Mutations in a minibinder against small ribosomal subunit protein bS16

The binder covered a surface of bS16 where strands rich in tyrosine lay beside a loop of proline and leucine and the start of a helix, with several arginines around them. The starting design, a 93-residue minibinder, met this surface mainly through its second and fourth helices. All structures and binding outcomes here were predicted by computer, and none was measured.

Target sequence: MAAKIRLARAGAKGRPYYRIVVADSRSPRDGKYIAKVGNYNPLLPSDSPERVVADAEKIKHWLSVGAQPTATVKRLLRGSELGLSA

Starting binder sequence: SSALEKLFMEGTPNELLELADDIAEMVEKYGSGIPKEVIRMLRRYALRATRKALREEGQEEKVDALIVIGDILTPVDPDLSKELKRLLAEASQ

Backbone model:
Amino acid sequence: MAAKIRLARAGAKGRPYYRIVVADSRSPRDGKYIAKVGNYNPLLPSDSPERVVADAEKIKHWLSVGAQPTATVKRLLRGSELGLSA
Amino acid sequence: SSALEKLFMEGTPNELLELADDIAEMVEKYGSGIPKEVIRMLRRYALRATRKALREEGQEEKVDALIVIGDILTPVDPDLSKELKRLLAEASQ
């Protein structure tokens, strides 16, 4: 099973945002996922600490077992303590 | 290209997130080496698509995906994400 770390839509009324999830790469983006590892709200200001919220320990675990972040996730988490390259 | 413009203008939110992945890969690989004409084209399509989506009911997820594209483009177009959010704020009045 090839796992990806990618954005998935989260349906919040009037203020949609995204989950950052680990999912089988074959699953539809809005389908089932294995784990939730964060949130991303693109509507918040770029300097807002709530804009990208990531569970560093969960993400490190999934990276260590071979989950592949999408380029979008890598970009959003860039500069974090996770060691993701830019 | 007319195919890329069509994707911005008519793409579903998930199709636009896939486009964001492609754009993020391009930015990671090429950075400032991306031709400025390409950056201007992406900016133009994102703004046009966002304005169109804001005039239509039920397109909130599409606007969100377009703002994700703006975020991804920040290394090569530092103002686009803020401009897209400003358009959304103005349309909400």

Each variant was made from the best design so far, called the template, and compared with it. All mutations were in the binder.

1. The Asp71→Val variant's affinity was estimated to be lower than that of the starting template. On helix 4, the aspartate had made a hydrogen bond to target Tyr40 and a salt bridge to target Arg51. Valine could make neither and only grazed them, while binder Val68 also lost contact with that tyrosine. The site appeared to favor a carboxylate.

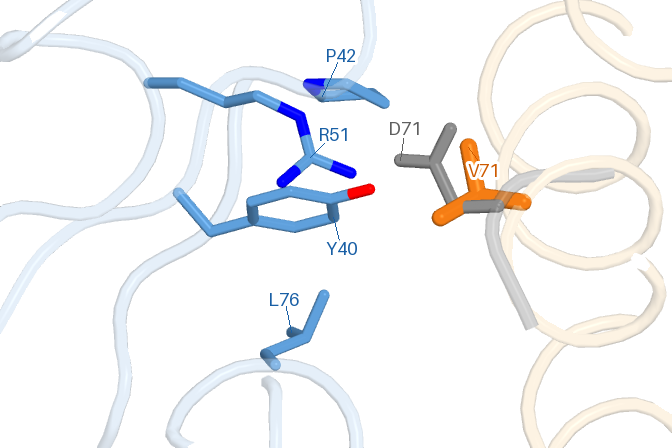
Asp71→Val is shown with the old side chain in gray, the new one in orange, and target Tyr40, Pro42, Arg51 and Leu76 in blue. The close-ups each come from a single predicted structure, whose polar contacts are dashed; the discussion ignores those that don't recur across predictions.

2. With Glu18→Asp, the predicted interaction gained strength over the template. Both acids formed a salt bridge from helix 2 to target Arg29, so the contacts did not explain the gain, though a shorter side chain may give up less freedom on pairing. This variant became the template.

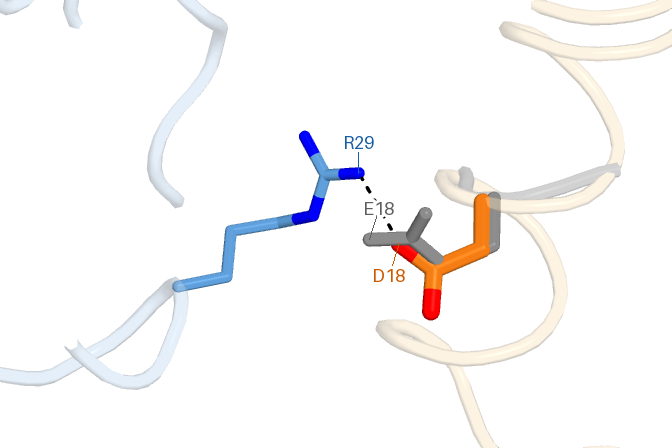
Glu18→Asp is shown beside target Arg29.

3. In the Val68→Leu variant, modelled binding was weaker than in the template. Valine on helix 4 had nestled against target Tyr18, Tyr40 and Pro42. Leucine kept target Tyr40 but exchanged the others for Leu7 and Thr72. Despite new contacts from helix 2, the longer side chain seemed a poorer fit, and valine stayed.

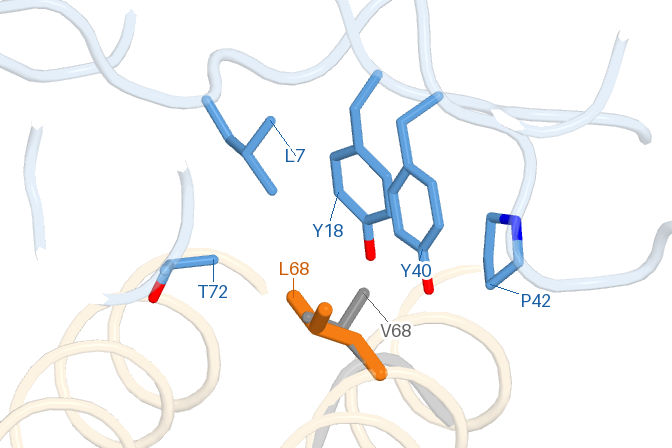
Val68→Leu is shown among target Leu7, Tyr18, Tyr40, Pro42 and Thr72.

4. The prediction for Ala24→Ile was, in a word, worse, and by a wide margin. Alanine on helix 2 had rested against target Ala71. Isoleucine also reached target Arg75, but binder Ile72 lost its contacts with target Thr72 and Arg75. The added bulk probably disturbed how the binder sat against the target helix.

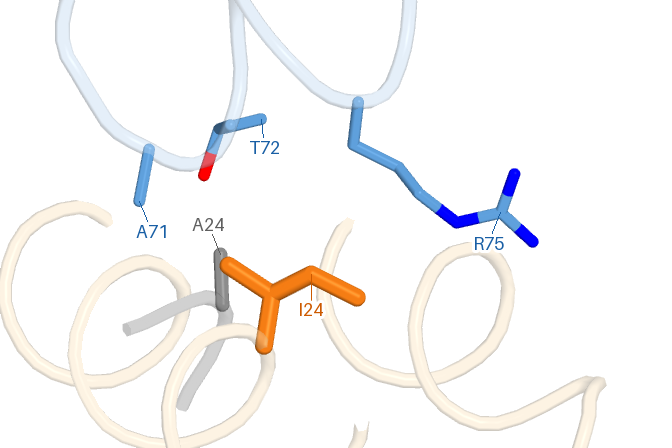
Ala24→Ile is shown with target Ala71, Thr72 and Arg75.

5. The computed outcome of Lys85→Val was no real change in binding. From helix 5, lysine had hydrogen-bonded to the backbone of target Pro42 and Leu44 and leaned on Leu43, but lay near the like charge of target Arg51. Valine only brushed this loop. Relief of repulsion and new contacts from binder Glu28 and Ile67 may have offset the losses. Lysine was retained.

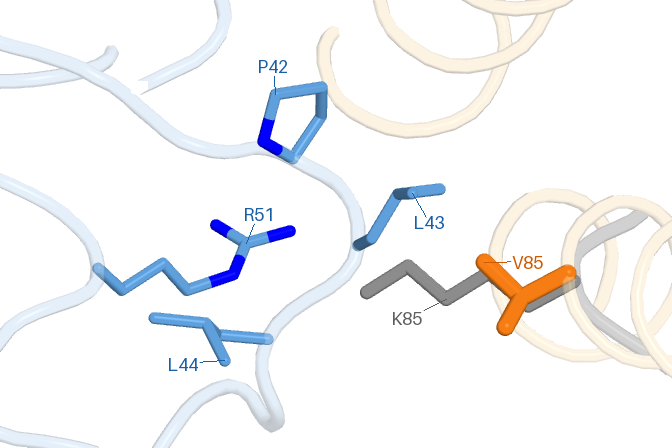
Lys85→Val is shown near target Pro42, Leu43, Leu44 and Arg51.

6. The Ile72→Val variant's affinity was estimated to be higher than the template's. The smaller helix 4 residue stayed against target Thr72 and let go of target Arg75, while binder Asn14 gained a hydrogen bond to target Asp30. Removing a little bulk may have eased the fit against the target helix. The mutation was carried forward.

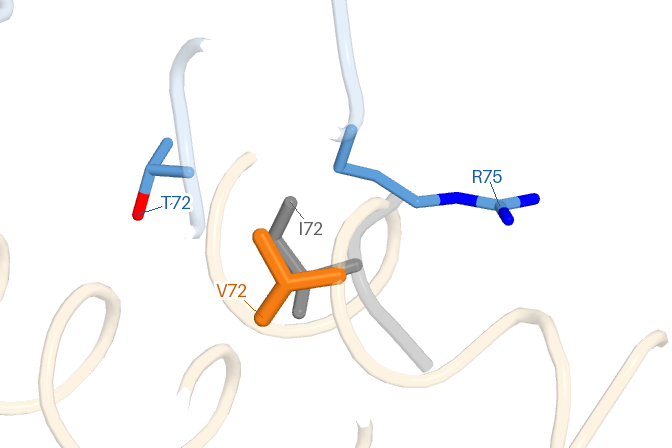
Ile72→Val is shown beside target Thr72 and Arg75.

7. With Ile67→Val, the modelled interaction kept the strength of the template. Valine on helix 4 preserved the contact with target Pro42 and added Leu43, and binder Asp71 gained a backbone hydrogen bond with target Arg75. These additions brought no evident benefit, so isoleucine remained.

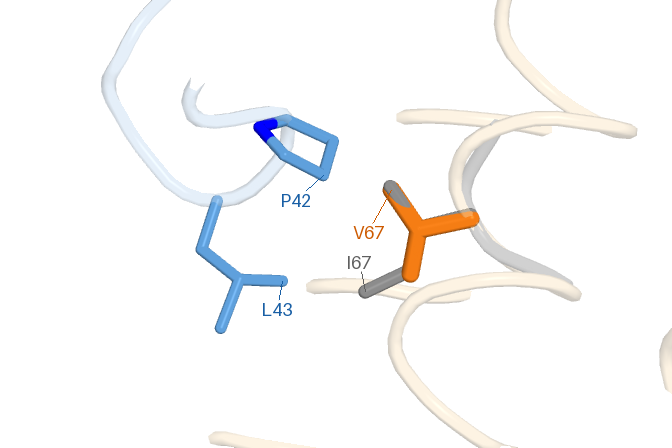
Ile67→Val is shown with target Pro42 and Leu43.

8. In the Glu61→Asp variant, predicted binding was about as strong as in the template. The salt bridge from helix 4 to target Arg9 survived the shortening, although binder Asn14 lost its hold on that arginine. Either acid seemed to serve, and the template was unchanged.

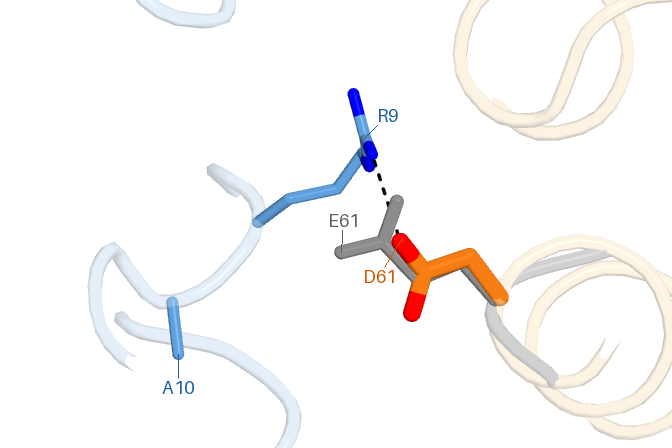
Glu61→Asp is shown near target Arg9 and Ala10.

9. In a word, Asp64→Met was predicted to be better. Aspartate on helix 4 had lain against target Tyr18, whereas methionine stretched across target Pro16, Tyr17, Tyr18, Pro42 and Leu43. A flexible, nonpolar side chain probably suited this largely hydrophobic patch better than a charge did. Binder Lys85 lost its hydrogen bond to target Pro42, and binder Leu88 eased away from target Leu43. This variant became the template.

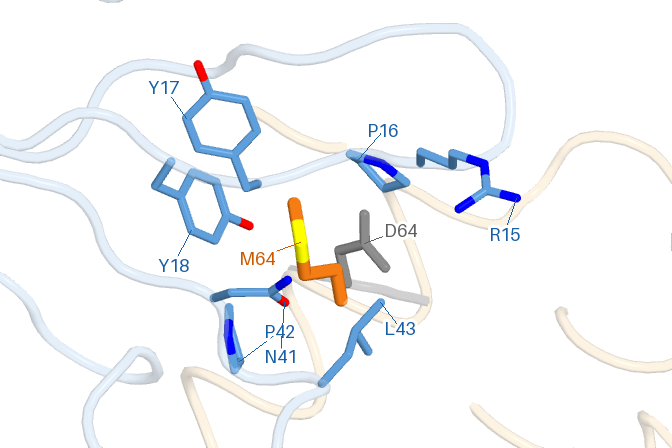
Asp64→Met is shown among target Pro16, Tyr17, Tyr18, Pro42 and Leu43.

10. The computed outcome of Ala24→Ile, now on the updated template, was a loss of binding. Isoleucine kept alanine's contacts with target Ala71 and Thr72 and again reached Arg75. Binder Asp21 gained contacts on that helix but lost its salt bridge to target Arg29, and binder Asn14 parted from target Arg9. Bulk here apparently shifted contacts along helix 2.

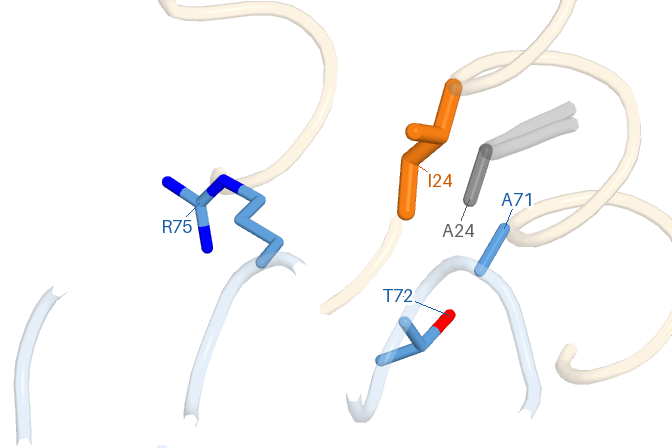
Ala24→Ile is shown beside target Ala71, Thr72 and Arg75.

11. The Asp21→Lys variant's affinity was estimated to be far lower than the template's. Aspartate had tied helix 2 to target Arg29 by a salt bridge and to target Thr72 by a hydrogen bond. Lysine made neither and only skimmed target Leu43, elsewhere on the surface, while binder Asn14 lost contacts with target Arg9, Arg29 and Asp30. Reversing the charge beside an arginine probably displaced the binder.

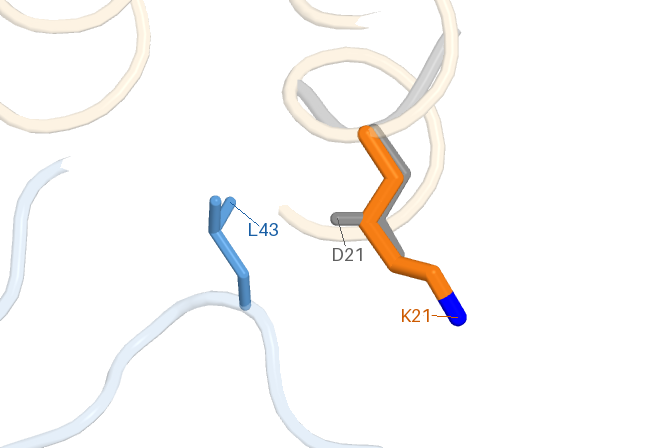
Asp21→Lys is shown with target Leu43, with the old binder overlaid on the new pose.

12. With Leu17→Ile, the predicted interaction held at about the template's strength. Both isomers lay against target Tyr18 and Arg29 from helix 2. Isoleucine added target Arg9, while binder Ala65 lost its backbone hydrogen bond to target Tyr18, perhaps an even trade. Leucine stayed.

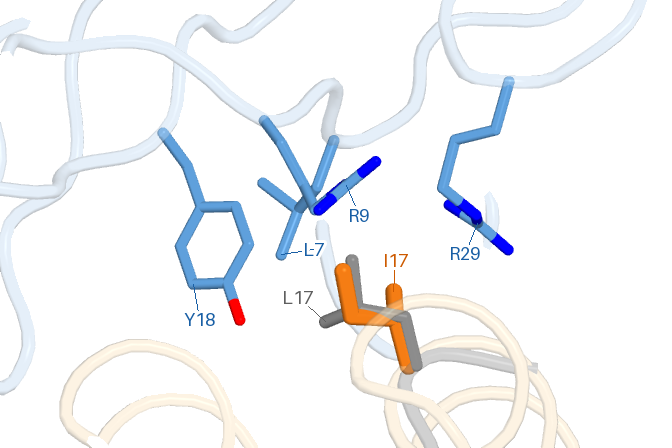
Leu17→Ile is shown among target Leu7, Arg9, Tyr18 and Arg29.

13. In the Asn14→Thr variant, modelled binding was about as strong as in the template. Asparagine on helix 2 had hydrogen-bonded to target Arg9 and Asp30 and touched Arg29. Threonine kept only the bond to target Arg9, suggesting that the rest was dispensable or offset by new packing from binder Leu17 and Glu28. The mutation was not kept.

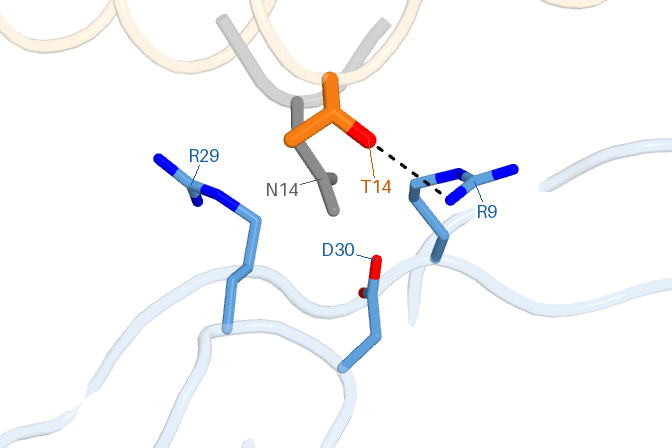
Asn14→Thr is shown with target Arg9, Arg29 and Asp30.

14. The one-word prediction for Leu88→Lys was neutral. Leucine on helix 5 had scarcely reached target Leu43, and lysine settled against it, presumably through its hydrocarbon stem. This peripheral contact seemed to matter little, and leucine remained.

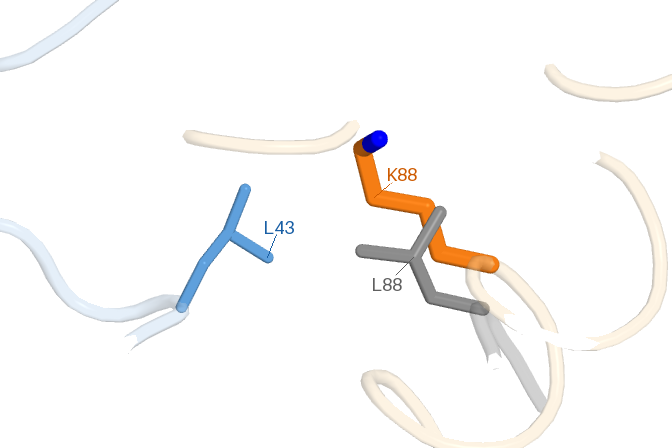
Leu88→Lys is shown beside target Leu43.

15. The computed outcome of Glu61→Gln was no real change in binding. Glutamine gave up the salt bridge to target Arg9 and the contact with target Pro16, but still lay against the arginine. Neither the charge nor, judging by the earlier aspartate, the exact length appeared essential here. The template kept glutamate.

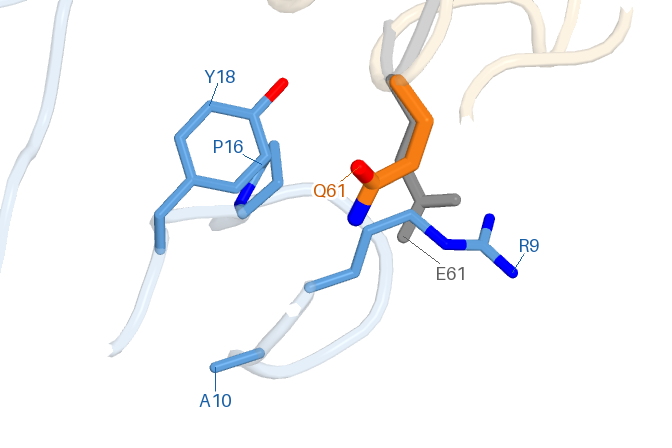
Glu61→Gln is shown near target Arg9, Ala10, Pro16 and Tyr18.

16. The Ala24→Asn variant's affinity was estimated to be far below the template's. Asparagine hydrogen-bonded to the backbone of target Ala71 and reached Arg75, but left target Thr72. Binder Glu28 switched its salt bridge from target Lys74 to Arg78, and binder Asn14 lost target Arg9. A polar residue thus fared poorly as isoleucine had, pointing to size as the likely problem.

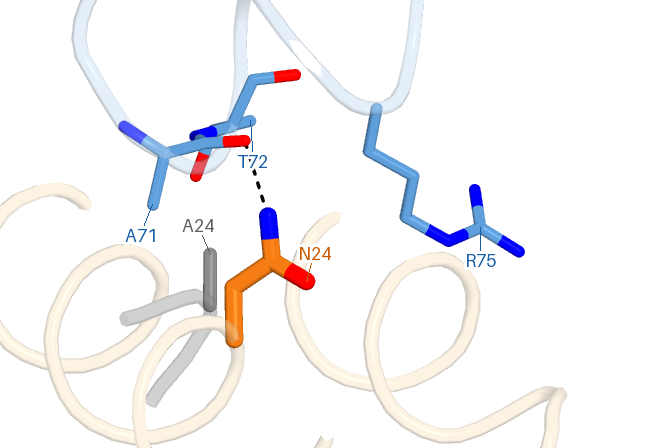
Ala24→Asn is shown with target Ala71, Thr72 and Arg75.

17. With Asp21→Met, the predicted interaction lost strength against the template. Methionine rested on target Thr70 but could not replace the salt bridge to target Arg29 or the hydrogen bond to target Thr72, which also lost contact with binder Ala24. A loss even without charge reversal suggested that the aspartate's polar bonds mattered in themselves.

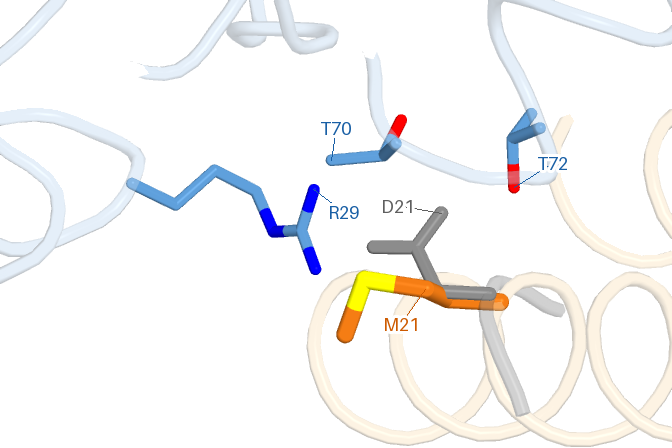
Asp21→Met is shown among target Arg29, Thr70 and Thr72.

18. In the Ala65→Ile variant, modelled binding was weaker than in the template. The alanine's backbone on helix 4 had hydrogen-bonded to target Tyr18, which isoleucine hardly touched. Target Arg9 also traded binder Asn14 for packing with binder Pro13 and Glu61. The larger side chain may have kept the tyrosine from approaching the backbone.

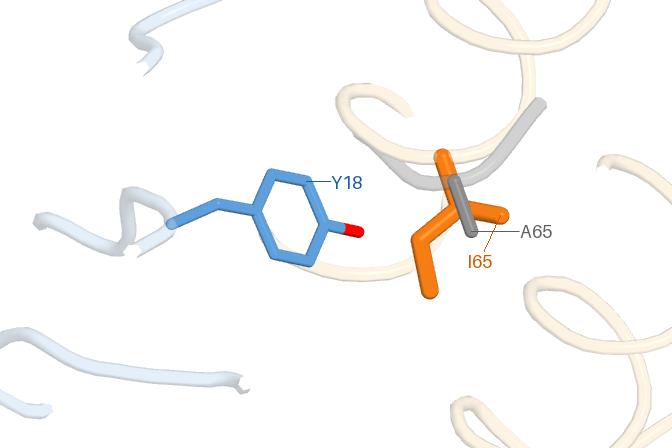
Ala65→Ile is shown beside target Tyr18.

19. The computed outcome of Ala24→Val was a loss of binding. Valine kept target Ala71 and reached Arg75, but both it and binder Val72 lost target Thr72. Binder Glu28 again moved from target Lys74 to Arg78. Even this modest enlargement seemed too much for the space, and alanine stayed.

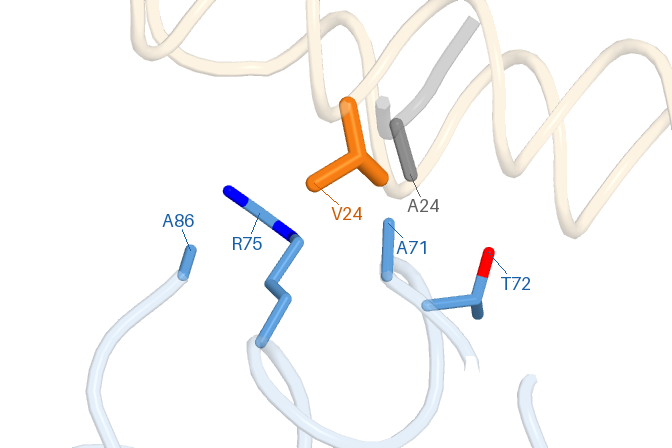
Ala24→Val is shown with target Ala71, Thr72, Arg75 and Ala86.

The best design overall was variant 9, carrying Glu18→Asp + Asp64→Met + Ile72→Val. It was predicted to bind far better than the starting design, and its interface was modelled with confidence.

Final binder sequence: SSALEKLFMEGTPNELLDLADDIAEMVEKYGSGIPKEVIRMLRRYALRATRKALREEGQEEKVMALIVIGDVLTPVDPDLSKELKRLLAEASQ

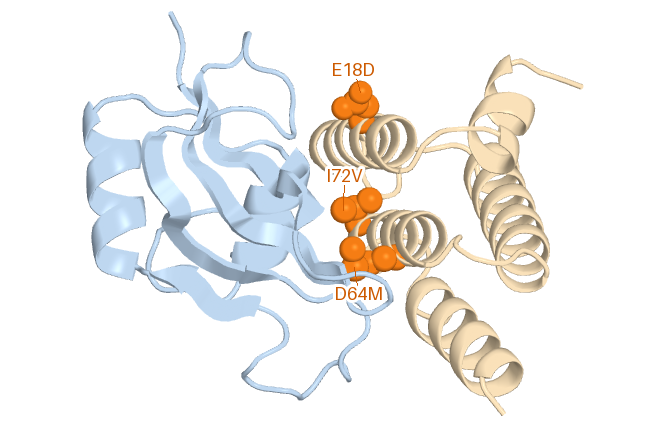
The whole final complex is shown with the target in pale blue, the binder in pale orange, and the side chains that differ from the start as orange spheres.

The predictions favored a nonpolar center flanked by well-placed acids. On binder helix 4, that meant a long, flexible Met64 over the target's tyrosines and prolines, a compact Val68 against target Tyr18, Tyr40 and Pro42, and Asp71 paired with target Tyr40 and Arg51. On binder helix 2, it meant short acids, Asp18 and Asp21, at target Arg29, with the latter also bonding to target Thr72. Close approaches favored small binder residues: Ala24 and Val72 at the target helix, and Ala65 at target Tyr18.

Binder positions 14, 17, 61, 67, 85 and 88 tolerated the substitutions tried, with no predicted gain. The predictions weighed against enlarging binder positions 24, 65 or 68, even where this created new contacts, and against removing the acid at 21 or 71, especially by placing a positive charge at 21.